The target is an EthD domain-containing protein from Mesorhizobium sp. 131-2-1.

Target sequence: MAKMLVIYKTPADPEAFDRHYFEVHVPLAKKLPGLRRYDISRRPIIKRSAGEMPYLVGTLYFDSLADMQSAFATEIGIACAADRRILAPGDDDLTMLLFDVDEV

Starting nanobody, numbered sequentially along the chain: QVQLQESGGGLVQAGGSLRLTCALSERIDSLYMTGWFRQPPGKEREFVASLVEKNGFTHYTDSVKGRFTISRDNAENTLYLQMNSLKTEDTAVYYCAAGDIFLFFSPRNIDYWGQGTQVTVSS

In silico complex, binder last:
Amino acid sequence: MAKMLVIYKTPADPEAFDRHYFEVHVPLAKKLPGLRRYDISRRPIIKRSAGEMPYLVGTLYFDSLADMQSAFATEIGIACAADRRILAPGDDDLTMLLFDVDEV
Amino acid sequence: QVQLQESGGGLVQAGGSLRLTCALSERIDSLYMTGWFRQPPGKEREFVASLVEKNGFTHYTDSVKGRFTISRDNAENTLYLQMNSLKTEDTAVYYCAAGDIFLFFSPRNIDYWGQGTQVTVSS
Repeated sequence: MAKMLVIYKTPADPEAFDRHYFEVHVPLAKKLPGLRRYDISRRPIIKRSAGEMPYLVGTLYFDSLADMQSAFATEIGIACAADRRILAPGDDDLTMLLFDVDEV
Repeated sequence: QVQLQESGGGLVQAGGSLRLTCALSERIDSLYMTGWFRQPPGKEREFVASLVEKNGFTHYTDSVKGRFTISRDNAENTLYLQMNSLKTEDTAVYYCAAGDIFLFFSPRNIDYWGQGTQVTVSS
């Protein structure tokens, strides 16, 4: 199993962000080939550390990093990556982490 | 270490055409994207067109759709940007870029940049 964790900072316009995210980004991302699960954080997020509070945490689940890479080499995958710039126009507006997971 | 070298820029009248060329010094990972960004005068670098190395799939910014065509020559290891019906707002320094497919649309995460070539469109 592999995860893509996308952590958004508070956008300049949270209402516009939410509208675009749920009306455009999520439906597009649900078409990703090999996507097993897609969930998001519910507000409020409880942060137990110093630093900036995340606005939204999205998690996409794939069977492997290889499957995730193959999904993003498709028409749908590229459209998702490009659409992410609408949600996070600044280079510092999100953190994205991609990894395989081990069950412990 | 991949090096990118652009050529083909210049001065052209509005409505004209130019073809940009980007030579890659070695082959890159199939899960990379190659593409073009541009920096208009006094503005930040912006996305223009991209191509997925694995399967040749292309993506364009809305303002260039139908006018610009990105293409790849694997034998010569070269990326092209055919720019038709040029407008004065297309004036910019054009940059060839290569980077990870997940991060290509975030300029700070681009792995390889060319030096840039000036395109000037006069009215």

All structures and binding effects here, however plausible, are computed predictions rather than measurements.

The first mutant combines F102W and R108Y in the binder's CDR3. The starting design, our initial template, has no reliable pose, so neither old residue has known contacts. Predicted engagement of the target wanes. The mutant also lacks a reliable pose, leaving no structural explanation.

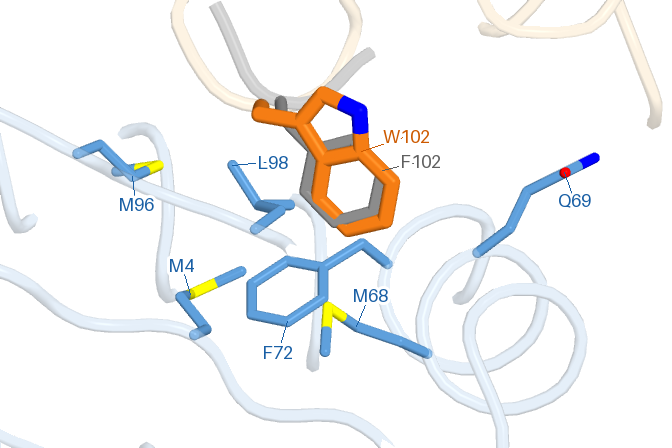
F102W near target M4, F72, M96 and L98, with the old side chain gray, the new one orange and target residues blue. Here and below, any dashes link polar atoms that lie close in one sampled model; some don't hold up in repeat predictions, and the text doesn't count them.

M33G removes a CDR1 side chain whose contacts are likewise unknown. With this edit, the binder is expected to bind less tightly. Its placement remains uncertain, so we cannot say why, and the template stands.

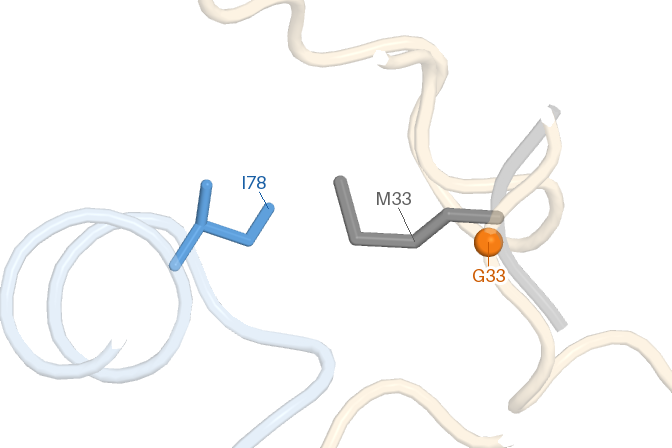
M33G with target I78.

F57V shrinks an aromatic residue in CDR2, again with no known contacts. Predicted binding after this edit is stronger, and the mutant becomes the template. A credible pose appears, with V57 against target E75. A compact side chain may let CDR2 settle against that helix where a ring could not.

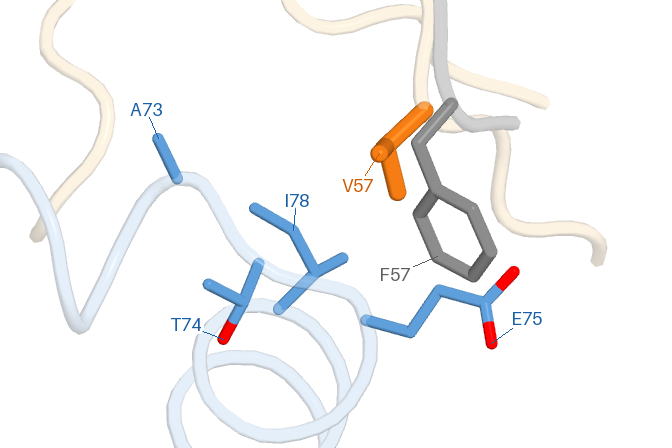
F57V with target A73, T74, E75 and I78.

R108Y is next tried alone. In the template, CDR3's R108 forms salt bridges with target loop residues D91 and D92, and also packs against D91 and makes a backbone hydrogen bond with it. The mutant is a stronger predicted hit and is carried forward. Y108 keeps only the packing on D91, while binder F102 gains target M96 and binder I101 loses target I78. A resettling of CDR3 may outweigh the lost charge pairing.

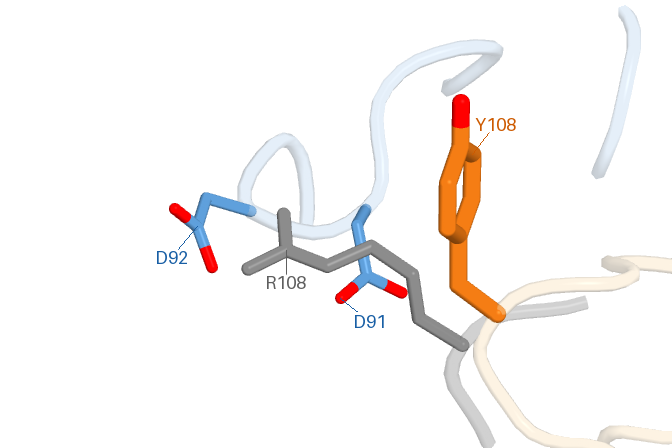
R108Y with target D91 and D92.

V57R comes together with F105E. Binder V57 rests on target T74 and E75, while CDR3's F105 lies on helical I78, A81 and A82 and makes a backbone hydrogen bond with target R85. Given these edits, the model expects greatly diminished binding. No dependable pose remains. A carboxylate on that nonpolar helix face is probably costly, though the arginine may contribute.

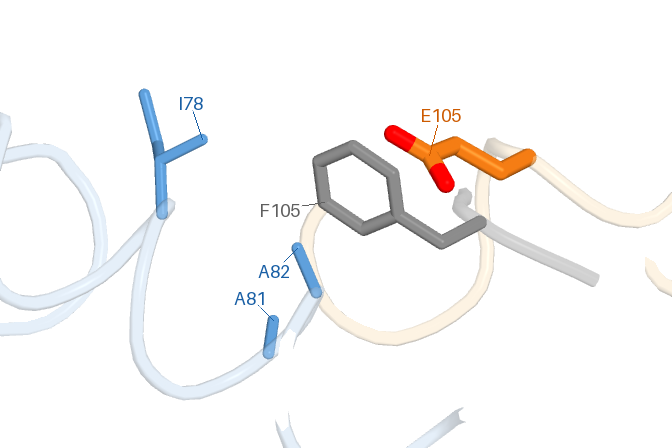
F105E with target I78, A81 and A82.

V57Y and Y108R alter the residues that touch target T74 and E75, and target D91, respectively. Predicted affinity goes down sharply, and the pose becomes uncertain. Since arginine at 108 was compatible with a pose earlier, suspicion falls on the ring at 57, which resembles the original phenylalanine.

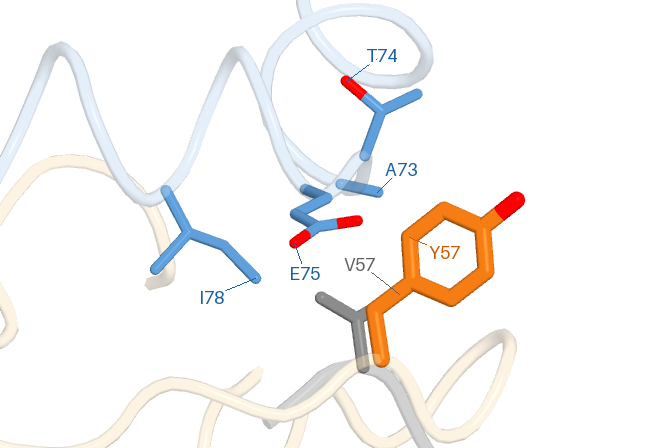
V57Y with target A73, T74, E75 and I78.

N55M is paired with Y108H. CDR2's N55 hydrogen-bonds to the backbone of target A73, and Y108 leans on target D91. Modelled engagement falls steeply, with no trustworthy placement. Methionine cannot replace the amide's hydrogen bond and histidine offers a smaller ring, so either could be responsible.

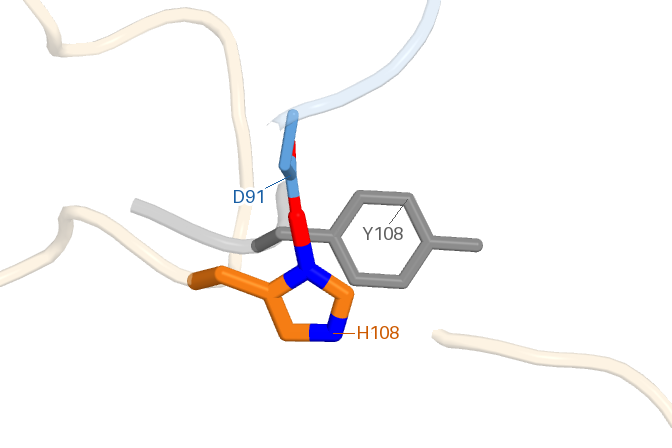
Y108H with target D91.

L31S and F102W change CDR1 and CDR3 together. L31 touches target Q69, and F102 sits among target M4, Q69, F72, M96 and L98. This binder is expected to bind far less tightly, and it has no clear pose. Tryptophan may overfill the largely hydrophobic pocket, but the loss of leucine confounds that reading.

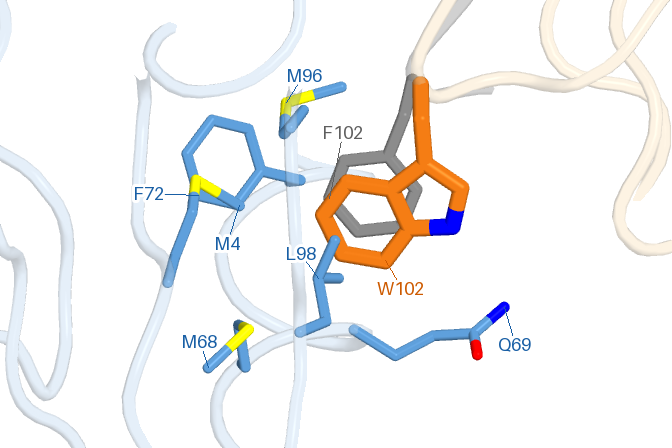
F102W with target M4, M68, Q69, F72, M96 and L98.

L31N puts an amide in place of the leucine that rests on target Q69. Predicted binding is weaker. N31 only grazes Q69, and binder F102 loses target M96. Leucine's nonpolar bulk seems more useful here than a potential hydrogen bond, perhaps because it also steadies CDR3.

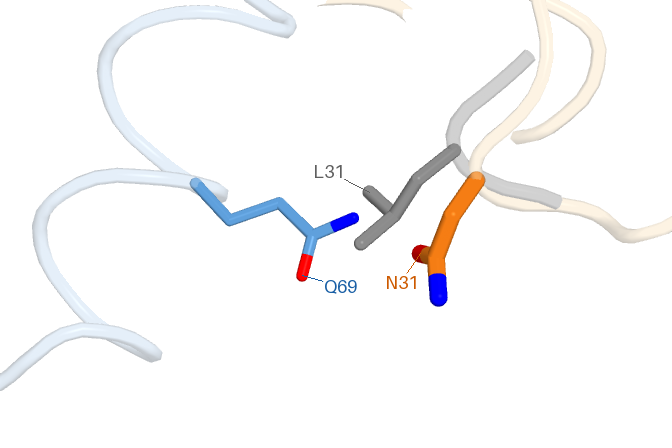
L31N with target Q69.

P107T and Y108L alter neighbors in CDR3, where the proline skims target R85 and the tyrosine contacts target D91. The mutant is a far weaker predicted hit than the template. Its pose is unresolved. Losing proline may loosen the loop, and leucine may suit the acidic surface poorly, but the effects cannot be separated.

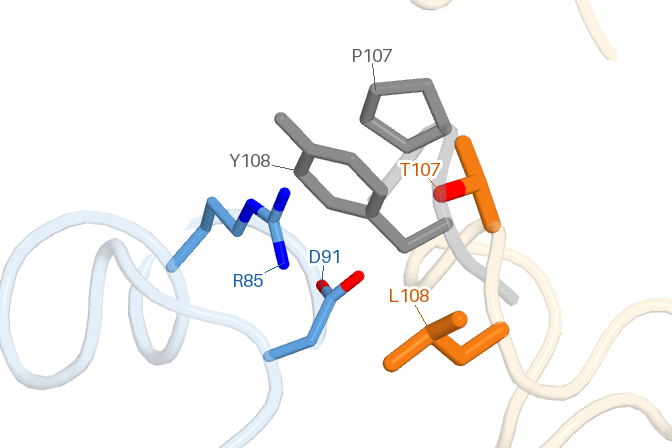
Y108L and P107T with target R85 and D91.

V52D introduces a charge in CDR2, where valine packs against target I78. The model expects severely diminished binding and finds no convincing pose. The likely reason is that aspartate must shed water to approach I78, which offers no polar partner in return.

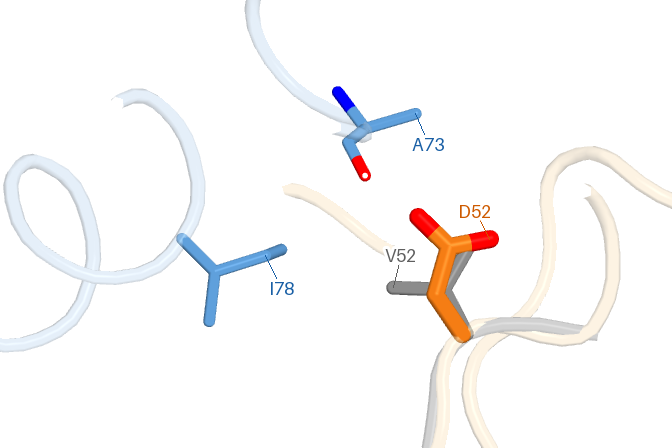
V52D laid onto the template's pose, with target A73 and I78.

V52M lengthens that same side chain at target I78, and L103V shortens a CDR3 residue that just brushes target M96. Predicted affinity drops a long way, again without a reliable pose. Position 52 may need compactness as well as hydrophobicity, although L103V could be to blame instead.

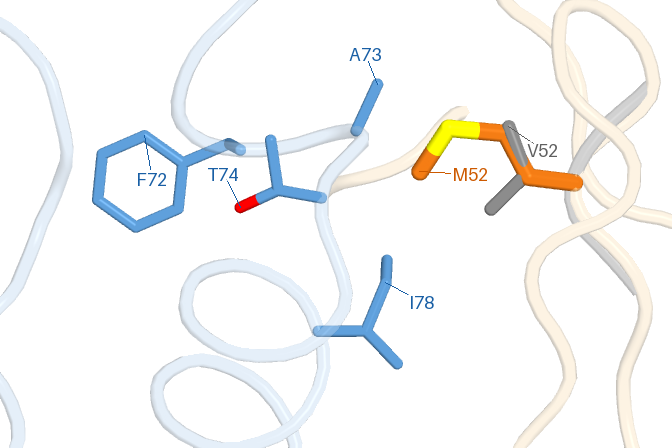
V52M laid onto the template's pose, with target F72, A73, T74 and I78.

S106R replaces a CDR3 serine that both touches and hydrogen-bonds to target R85. Computed engagement wanes. R106 reaches instead to the backbone of target A88 and G90 and packs on L94, while binder V52 gains target A73. These additions apparently do not repay the lost R85 bond, and like charges may repel.

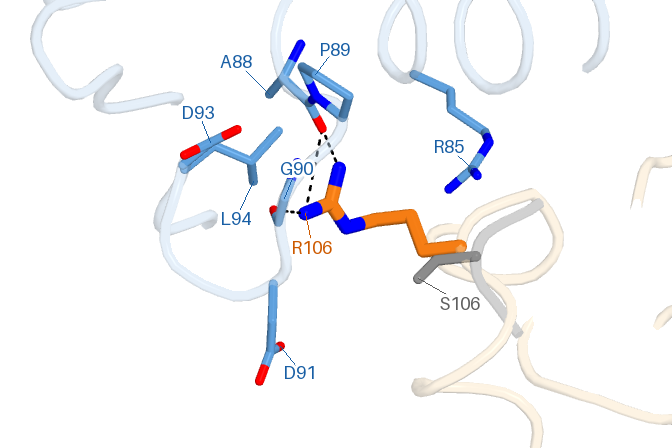
S106R with target R85, A88, G90 and L94.

S106N revisits the serine bonded to target R85, alongside N109R at a CDR3 residue that scarcely reaches target D91. With these edits, the binder is expected to bind more tightly, and both enter the template. N106 preserves the hydrogen bond and packing with R85, and R109 forms salt bridges with D91 and D92. Restored charge pairing is a plausible cause, though neither edit is tested alone.

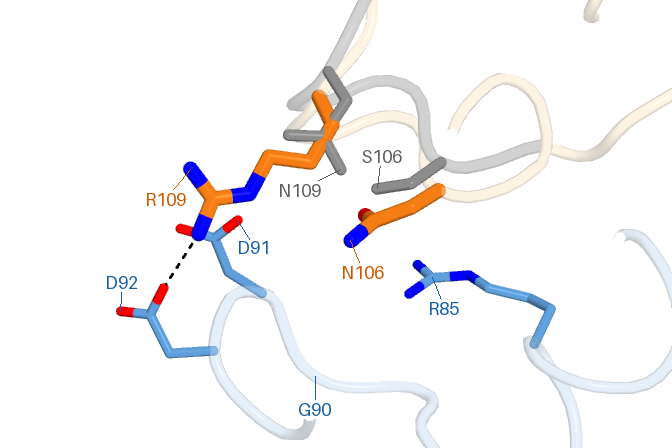
S106N and N109R with target R85, G90, D91 and D92.

M33G now comes with S50I in CDR2. M33 packs against target I78, whereas S50 has no lasting target contact. Predicted binding is much stronger, and both edits are kept. G33 makes no steady contact and I50 lightly touches I78. Binder V57 picks up target T74, binder I101 trades target F72 for I78, and binder N106 adds a hydrogen bond to target D91. The pair may let the loops reseat around I78. M33G alone fared worse in the starting design, so its effect may depend on context, or S50I may supply the gain.

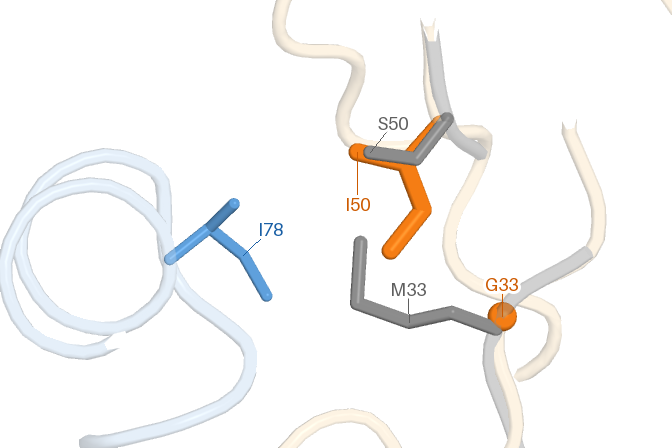
M33G and S50I with target I78.

I101R and P107Y both enlarge CDR3 residues. I101 lies against target A73 and I78, and P107 makes glancing contact with target R85. This mutant is a much weaker predicted hit, with no settled pose. A charge on the nonpolar patch or a less constrained loop could each explain it.

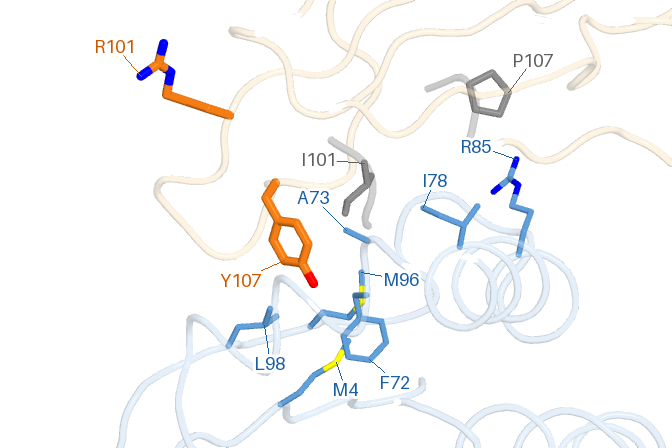
P107Y and I101R laid onto the template's pose, with target F72, A73, I78 and R85.

N55R replaces the asparagine that hydrogen-bonds to the backbone of target A73. Given this edit, the model expects diminished binding. R55 finds no stable contact, which suggests that the short amide has the reach this bond needs.

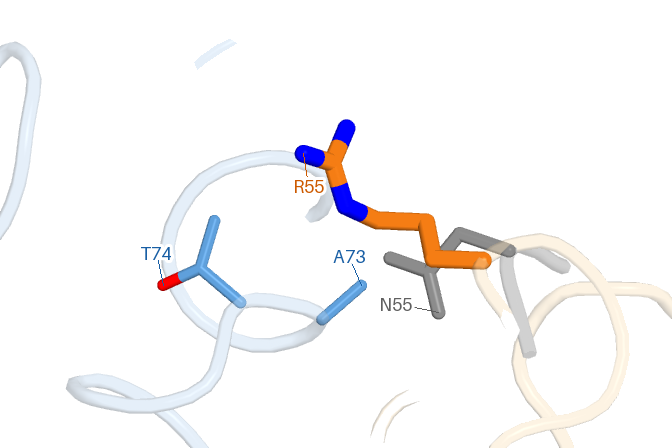
N55R with target A73 and T74.

V57D makes the residue resting on target T74 and E75 acidic. Predicted affinity goes down markedly. D57 hydrogen-bonds to the E75 backbone and binder V52 gains target A73, but valine's packing is gone and binder R109 loses its salt bridge to target D92. Placing a carboxylate beside a glutamate probably costs more than the new bond returns.

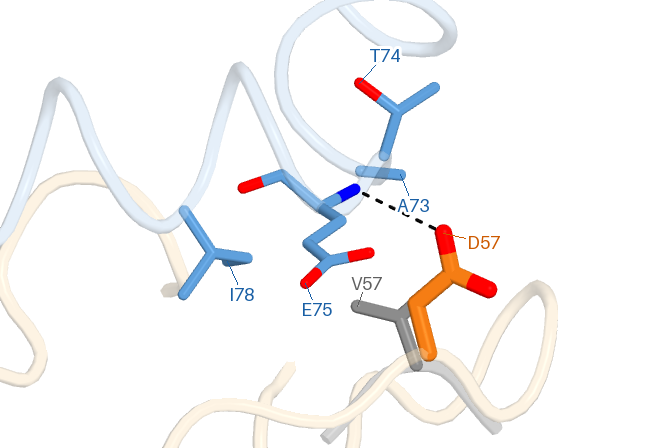
V57D with target A73, T74, E75 and I78.

The best design overall carries M33G, S50I, F57V, S106N, R108Y and N109R. It has a confidently modelled interface and is predicted to bind far better than the start.

Final sequence: QVQLQESGGGLVQAGGSLRLTCALSERIDSLYGTGWFRQPPGKEREFVAILVEKNGVTHYTDSVKGRFTISRDNAENTLYLQMNSLKTEDTAVYYCAAGDIFLFFNPYRIDYWGQGTQVTVSS

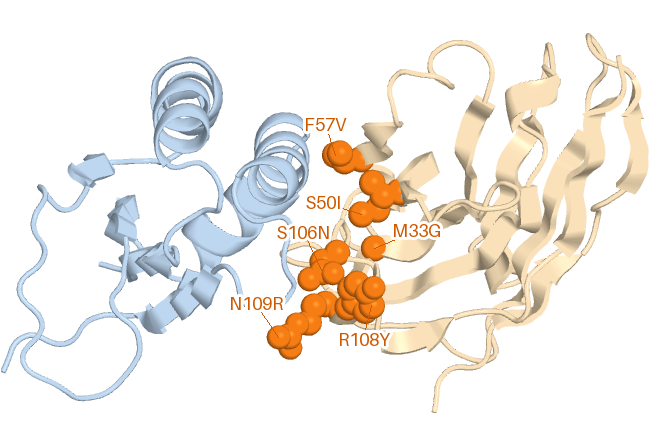
The whole final complex, with the target pale blue, the binder pale orange and side chains that differ from the start as orange spheres.

For this target, the predictions favor nonpolar cover for the helix around I78, supplied by binder V52, I101 and F105 with help from H59. Binder F102 fills the pocket formed by target M4, F72 and L98, and backbone hydrogen bonds tie F102 and F105 to target R84 and R85. Nearby, the models prefer leucine at binder 31 against target Q69, compact valine at 57 against T74 and E75, and asparagine at 55 for the A73 backbone. Glycine at 33 with isoleucine at 50 is supported only as a pair.

At the polar edge, they favor a short, neutral hydrogen-bonding side chain at binder 106 for target R85, tyrosine at 108 against D91, and arginine at 109 for D91 and D92.

Single edits argue against aspartate at binder 52 or 57, arginine at 55 or 106, and asparagine at 31, and valine outperforms phenylalanine at 57. Charges at 101 or 105, tryptophan at 102 and removal of P107 also look unfavorable, though that evidence comes only from combined edits.